The binder covers a largely helical face of an anti-sigma-factor antagonist protein from Gammaproteobacteria. On this surface, leucines and aromatic rings lie beside aspartate, glutamate and lysine side chains, so a partner meets nonpolar and charged patches in close succession. The binder is an antibody Fv, with a heavy chain (HC) and a light chain (LC), each numbered sequentially as shown.

Target sequence: MGVKTQVNDGVVNIYIKGNFDISCYDDFNRTLNEHLDSASKFVIDLSETTYMDSSALGMLLLLREKTGGNPAKIEFTNVTPEVMNILKVAKFDQLFTIV

Starting design: VH: EVQLVESGGGLVQPGRSLRLSCTASGFIFRDTVMDWVRQAPGKGLEWVAEILSFGSVSHTEYAESVKGRFTISRDDSKSIVYLQMNSLRTEDTALYYCTRNKAIKVGGNSVSVMDVWGKGTTVTVSS VL: DIQMTQSPSSVSASVGDRVTITCRASQSVLSYLNWYQQKPGKAPKLLIYKASNLHSGVPSRFSGSGSGTDFTLTISSLQPEDFASYFCQQDLSLLKTFGGGTKVEME

Co-folded model of the target and the binder:
Amino acid sequence: MGVKTQVNDGVVNIYIKGNFDISCYDDFNRTLNEHLDSASKFVIDLSETTYMDSSALGMLLLLREKTGGNPAKIEFTNVTPEVMNILKVAKFDQLFTIV
Amino acid sequence: EVQLVESGGGLVQPGRSLRLSCTASGFIFRDTVMDWVRQAPGKGLEWVAEILSFGSVSHTEYAESVKGRFTISRDDSKSIVYLQMNSLRTEDTALYYCTRNKAIKVGGNSVSVMDVWGKGTTVTVSS
Amino acid sequence: DIQMTQSPSSVSASVGDRVTITCRASQSVLSYLNWYQQKPGKAPKLLIYKASNLHSGVPSRFSGSGSGTDFTLTISSLQPEDFASYFCQQDLSLLKTFGGGTKVEME
Repeated sequence: MGVKTQVNDGVVNIYIKGNFDISCYDDFNRTLNEHLDSASKFVIDLSETTYMDSSALGMLLLLREKTGGNPAKIEFTNVTPEVMNILKVAKFDQLFTIV
Repeated sequence: EVQLVESGGGLVQPGRSLRLSCTASGFIFRDTVMDWVRQAPGKGLEWVAEILSFGSVSHTEYAESVKGRFTISRDDSKSIVYLQMNSLRTEDTALYYCTRNKAIKVGGNSVSVMDVWGKGTTVTVSS
Repeated sequence: DIQMTQSPSSVSASVGDRVTITCRASQSVLSYLNWYQQKPGKAPKLLIYKASNLHSGVPSRFSGSGSGTDFTLTISSLQPEDFASYFCQQDLSLLKTFGGGTKVEME
């Protein structure tokens, strides 16, 4: 399980490998705090995400709150069908840009 | 008008439990960010807990001093925030405020502020 | 936790005085610093958000400045209604913290 971060031209790319759950909290929060002021956009790459639980959804709510609810500041990419279903059940497709 | 009204305070012995309630009115309560802040007699402000929610999903955060003992929760159908306080200690004695957080956009970023406060409910933990 | 240290803890001042209150963070909070005013027996109210922005209805005699670890609240000409306690609060961390407060009282 891991959270990896790459920054390109003010875009913060966050890659979540394996389970997106409470074990990601410290790394996710650190990334958010380190880049909040300088980031033009956060891109959450879920291509290697196999599972998400309510803790992950809560962390995404936190990201939304810290970015002021601006959907242009947050984008999900490479979302698998299984993860997409979780996001849609929670109605997070209404909160976020999913590419 | 926007109002927050706290209740459930009282005198309790150390080690006991108490549940505070905060009733919100005058705004759309669902999908808001709500906090508890306390103030010991003659002392400053101490943030206690926060709950942020969207739909059925919520996220909670706690001050280290209360983590594991206090639980923040909400009932959106009743517009109520709760603070369940277990294993109370004398240092938990304070006036407990319920607050609403609001994100204010400044440039391309935001800051969270506590823009509405209740009048507080007093909790006294004493043997 | 990010610790917030306010100074002075109290100040005696007269109407018309310039009052300066400082707040120091144990680590950078960028500009994510708010100021609250609390009059005796009342709940706090928001004064300044994100270091230097006046909340709606706050008189222009109040100003805020600073970034990183050092912040200042200034009242350019103290009025009778400004005798109160003032608290800084950082909002960078999820574990929000307040300063210890500064009581501004009549000389």

Every structure and outcome here reflects a computed view of the interface, and none is a laboratory measurement. Binder residues carry HC or LC, and residues without a chain label belong to the target.

At the start, HC CDR2 lies over the nonpolar patch around Leu61 and Phe92, while HC CDR3 reaches Asp37, Glu65 and Lys73. The LC loops cover the stretch from Tyr25 to Asp37. Each candidate is made from the current lead, the best design so far, and compared with it.

The first candidate carries LC K50N, in CDR2, where the lysine only grazes Asp37. It underperforms the starting design in silico. No reliable pose emerges, so its contacts cannot be read. Opposite charges attract even without close packing, and a short, neutral asparagine probably gives up that attraction.

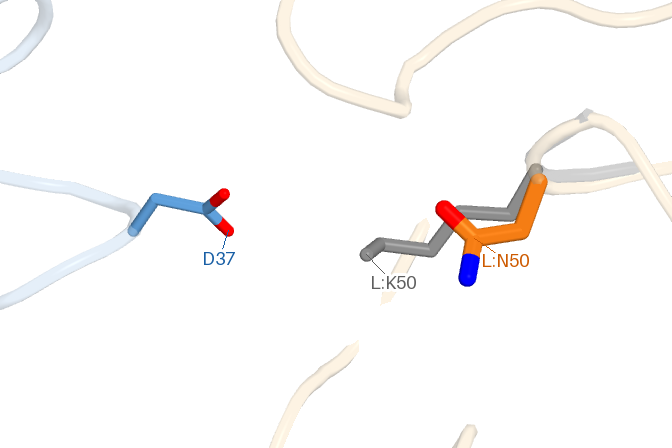
LC K50N is overlaid on the earlier pose beside Asp37, with the old side chain gray, the new one orange and the target residue blue. Here and below, any dashes link polar atoms that lie close in one sampled model; the description keeps to bonds found in a majority of the models.

LC L30T alters a CDR1 leucine that rests against Asp37. The calculation disfavors it and cannot place the binder with confidence. Threonine is shorter and more polar, and may not reach the surface that leucine covers.

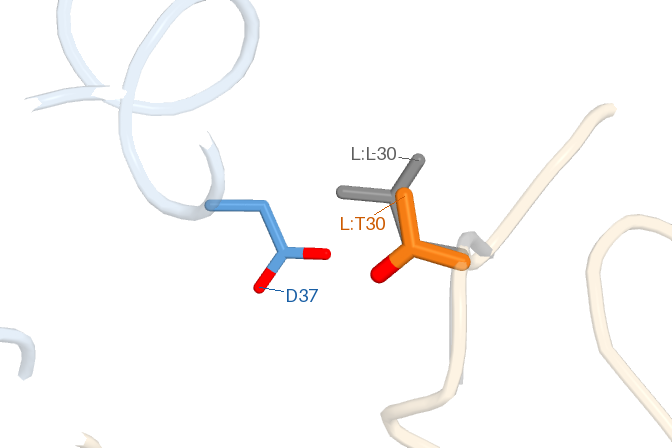
LC L30T is laid onto the earlier pose near target Asp37.

In the same loop, LC Y32N replaces a tyrosine that lies against Leu36 and Asp37 and hydrogen-bonds to the latter. This candidate underperforms in silico, and its placement is uncertain. Asparagine can form hydrogen bonds, but it likely lacks the reach and broad packing face of tyrosine.

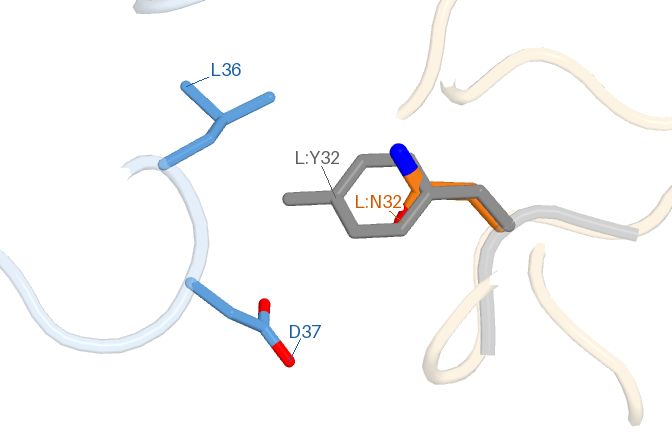
LC Y32N appears on the earlier pose with target Leu36 and Asp37.

LC L94Y changes a CDR3 leucine nestled among Tyr25, Asn29 and Leu62. It is disfavored by the calculation. With no dependable pose, the reason is a guess: a larger, rigid ring may fit poorly in a space that accommodates leucine.

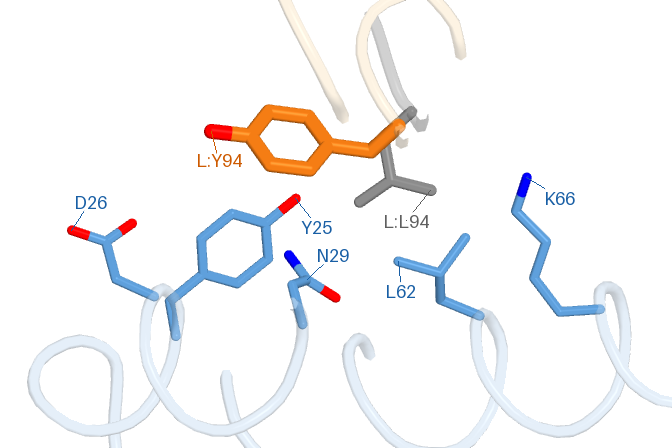
LC L94Y is shown among target Tyr25, Asp26, Asn29, Leu62 and Lys66.

LC S31K puts a lysine in CDR1, where serine makes only glancing contact with Asp37. The candidate underperforms in silico and yields no trustworthy contacts to explain why. Evidently, adding a positive charge near an acidic residue does not guarantee a better prediction.

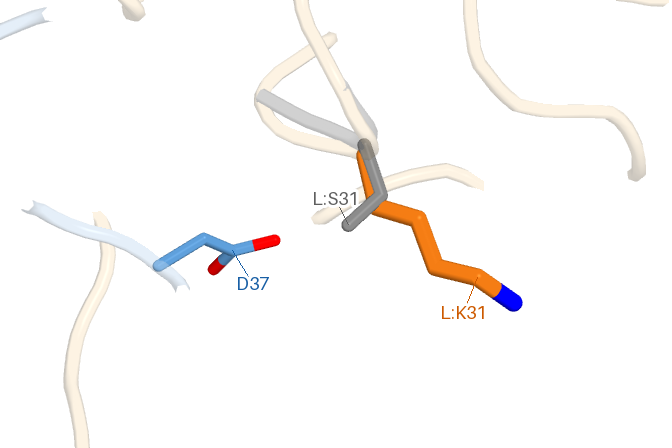
LC S31K is superimposed on the earlier pose next to target Asp37.

LC Y32F removes only the hydroxyl from the tyrosine that touches Leu36 and bonds to Asp37. The calculation disfavors the change, leaving the pose unresolved. Since neither phenylalanine nor asparagine substitutes for it, tyrosine seems to contribute both ring and hydroxyl in this setting. The starting design remains the current lead.

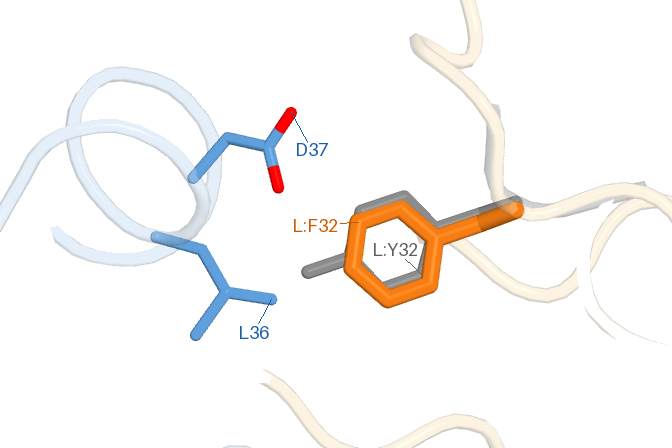
LC Y32F is laid onto the earlier pose beside target Leu36 and Asp37.

HC G55E adds an acidic side chain at a CDR2 glycine with no consistent target contact. It outperforms the current lead in silico and is carried forward. The glutamate only brushes Gln94 and Leu95, but the binder shifts. HC Ser56 now meets Lys91, and HC Val57 gains Lys91 and Leu95, while HC Leu52 leaves Leu62 and HC Phe54 leaves Leu61 and Phe92. The benefit may come from reshaping the loop once a flexible glycine is gone, more than from any direct glutamate contact.

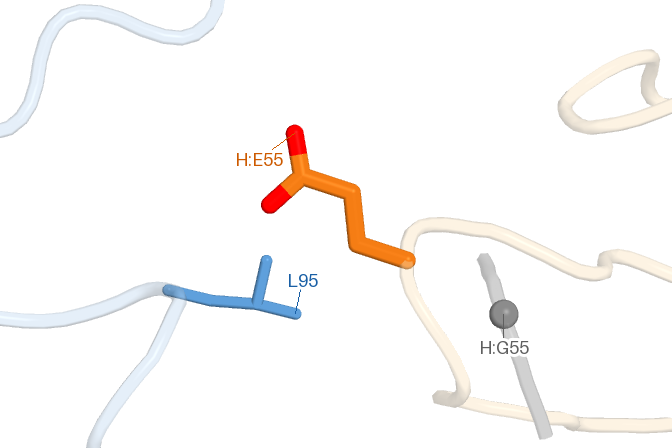
HC G55E is shown near target Leu95, with the old binder laid onto the new pose.

The next candidate combines HC V33L + S112L. In the current lead, the CDR1 valine has no stable contact, and the CDR3 serine hydrogen-bonds to Glu65. The pair is strongly favored by the calculation, and both changes join the current lead. HC Leu112 lies against Glu65, while HC Leu33 still lacks a steady partner. The pose moves again: HC Leu52 reaches Glu65, HC Phe54 meets Leu61 and Lys91, and the contacts just gained by HC Ser56 and HC Val57 disappear. Glutamate has a nonpolar stem beneath its charge, which leucine may cover well. Neither change is tested alone, however, so the gain belongs to the pair.

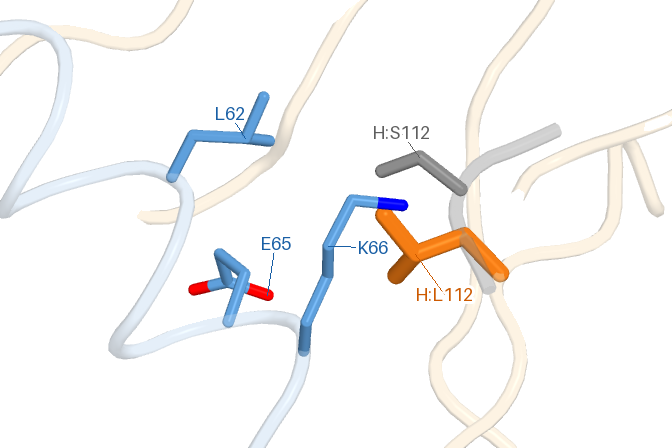
HC S112L is shown with target Leu62, Glu65 and Lys66.

LC L92S shortens a CDR3 leucine that now sits against Asn33 and Leu36. It performs about level with the current lead in silico and is not kept. Serine only skims Asn29 and Asn33, which suggests that the leucine's packing is dispensable here.

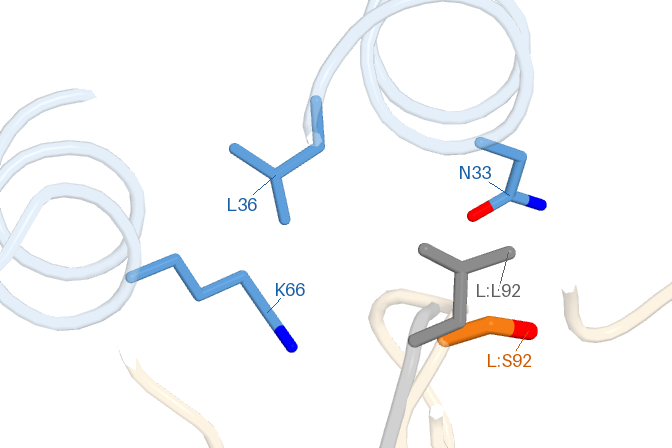
LC L92S is shown beside target Asn33, Leu36 and Lys66.

HC G108D places an aspartate in CDR3, where glycine lightly touches Lys73. The calculation has no clear preference, so glycine stays. The new residue hydrogen-bonds to Lys73 through its backbone, and HC Asn109 trades its bond to the Leu36 backbone for contacts with Asp37. A backbone bond needs no acidic side chain, so the added charge may contribute little.

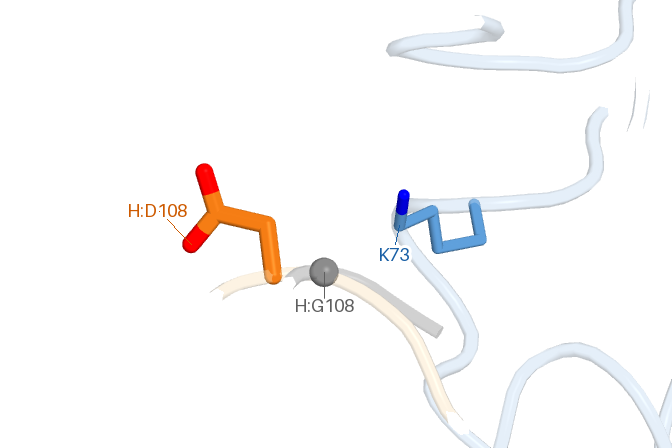
HC G108D is shown next to target Lys73.

HC N109H replaces the asparagine that bonds to the backbone of Leu36. The computed result is about the same, and the current lead stands. Histidine rests on Leu36 and hydrogen-bonds to Asp37. Meanwhile LC Tyr32 moves from Asp37 to Asn33, the LC Leu92 backbone gains a bond to Asn29, and LC Asp91 loses a salt bridge with Lys66. These gains and losses plausibly cancel.

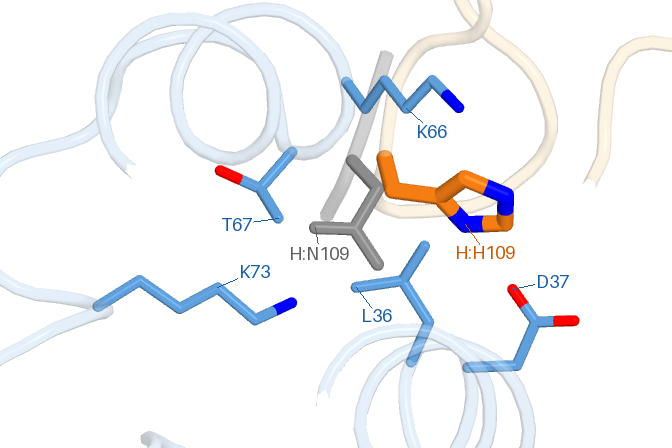
HC N109H is shown among target Leu36, Asp37, Lys66, Thr67 and Lys73.

HC N109R + LC L92K introduces positive charges in place of that same asparagine and the leucine touching Asn33 and Leu36. This candidate underperforms in silico by a wide margin. Arginine leans on Asp37 without a salt bridge, the bond to the Leu36 backbone is gone, and lysine scarcely reaches Asn33 and Lys66. Long, basic side chains may sit badly near Lys66 and Lys73, although the share of each change is unknown.

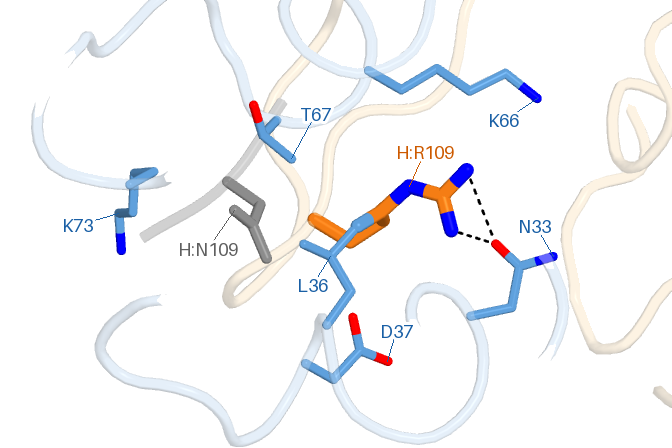
HC N109R is shown with target Asn33, Leu36, Asp37, Lys66, Thr67 and Lys73.

HC L33I + N109T exchanges a leucine with no steady partner and the asparagine bonded to the Leu36 backbone. The calculation strongly disfavors the pair and finds no convincing pose. Both new side chains branch close to the backbone, which could distort their loops, and threonine may be too short to keep the bond. Either change could be responsible.

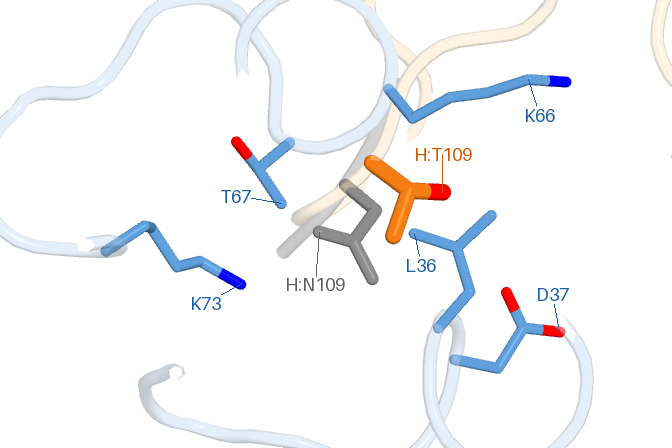
HC N109T is shown near target Leu36, Asp37, Lys66, Thr67 and Lys73.

HC H59S + LC L92S trims a CDR2 histidine lying on Gly58 and Leu62, along with the leucine on Asn33 and Leu36. It greatly underperforms the current lead in silico. HC Ser59 keeps Gly58 but loses Leu62, the LC Ser92 backbone bonds to Asn33, and LC Leu30 gains contact with Asn33. Because LC L92S alone makes little difference, the loss probably comes from HC H59S, by itself or in combination. A glycine leaves a hollow on a helix surface, which a histidine ring may fill better than serine.

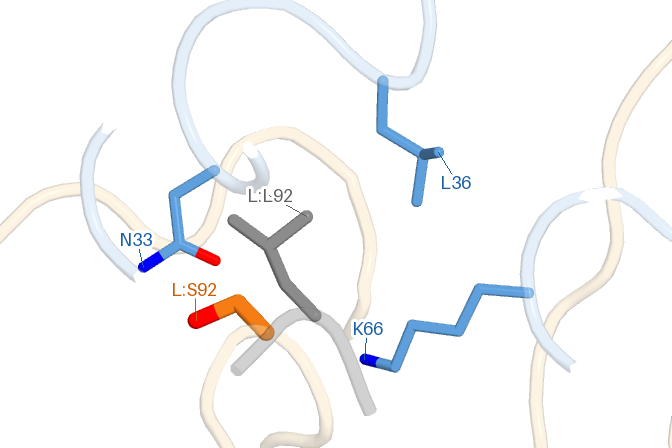
LC L92S is drawn with target Asn33, Leu36 and Lys66.

HC V57R changes a CDR2 valine in nonpolar contact with Leu57, Leu61, Ala90 and Phe92. The candidate is favored by the calculation and becomes the current lead. Arginine hydrogen-bonds to Gln94 and to the backbones of Ala90 and Lys91, and lies against Leu95. As the binder shifts, HC Leu33 meets Glu65, the HC Ser53 backbone bonds to Glu65, and HC Leu52 regains Leu62. HC Phe54 lets go of Leu61, Lys91 and Leu95. Backbone carbonyls are often exposed where a helix ends, and arginine probably suits this spot because it can reach them while its stem packs against leucine.

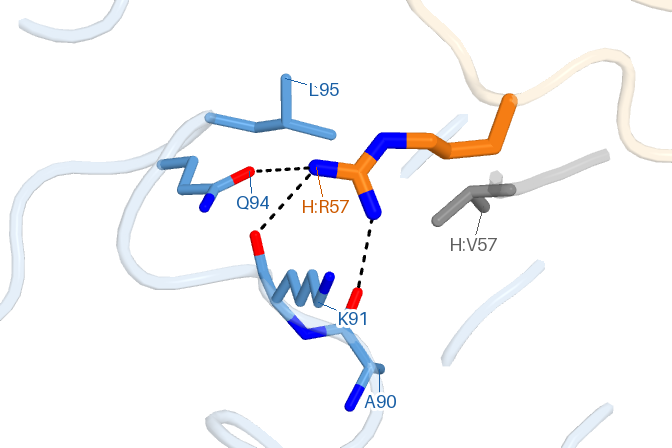
HC V57R is shown with target Ala90, Lys91, Gln94 and Leu95, with the old binder laid onto the new pose.

The best design overall is therefore HC V33L + G55E + V57R + S112L, with the LC unchanged. It far outperforms the start in silico, and its interface is predicted with confidence.

Final design: VH: EVQLVESGGGLVQPGRSLRLSCTASGFIFRDTLMDWVRQAPGKGLEWVAEILSFESRSHTEYAESVKGRFTISRDDSKSIVYLQMNSLRTEDTALYYCTRNKAIKVGGNSVLVMDVWGKGTTVTVSS VL: DIQMTQSPSSVSASVGDRVTITCRASQSVLSYLNWYQQKPGKAPKLLIYKASNLHSGVPSRFSGSGSGTDFTLTISSLQPEDFASYFCQQDLSLLKTFGGGTKVEME

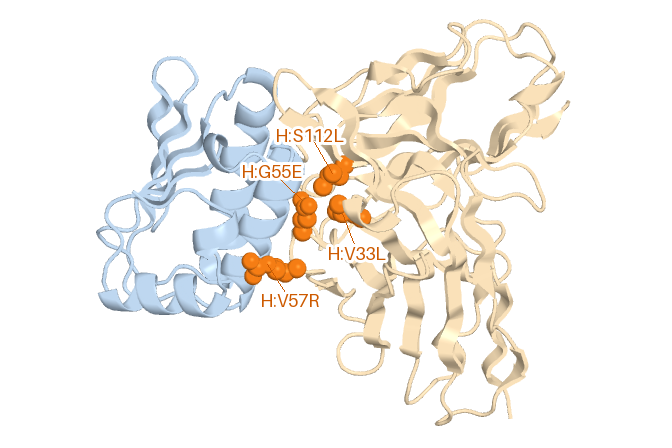
The whole complex shows the target in pale blue and the binder in pale orange, with the side chains that differ from the start as orange spheres.

For this target, the predictions favor a binder that covers the helix from Gly58 to Lys66 with substantial side chains. Leucines at HC 33, 52 and 112 surround Glu65, serines at HC 53 and 56 supply its hydrogen bonds, and HC His59 lies over Gly58 and Leu61. On either side, they favor polar groups that reach the target's backbone: arginine at HC 57 for Ala90 and Lys91, and asparagine at HC 109 for Leu36 and Ala39. Glutamate is preferred to glycine at HC 55, perhaps for loop shape.

On the LC, the predictions favor keeping Leu30 and Tyr32 against the helix around target Asn33, LC Lys50 in a salt bridge with Asp37, and LC Leu94 between Tyr25 and Leu62. Serine at LC 92, aspartate at HC 108 and histidine at HC 109 are each tolerated without gain. The calculations argue against shortening LC 30 or 50, removing the ring or hydroxyl at LC 32, and placing lysine at LC 31 or tyrosine at LC 94. They also disfavor the basic pair at HC 109 and LC 92, the isoleucine and threonine pair at HC 33 and 109, and probably a small side chain at HC 59.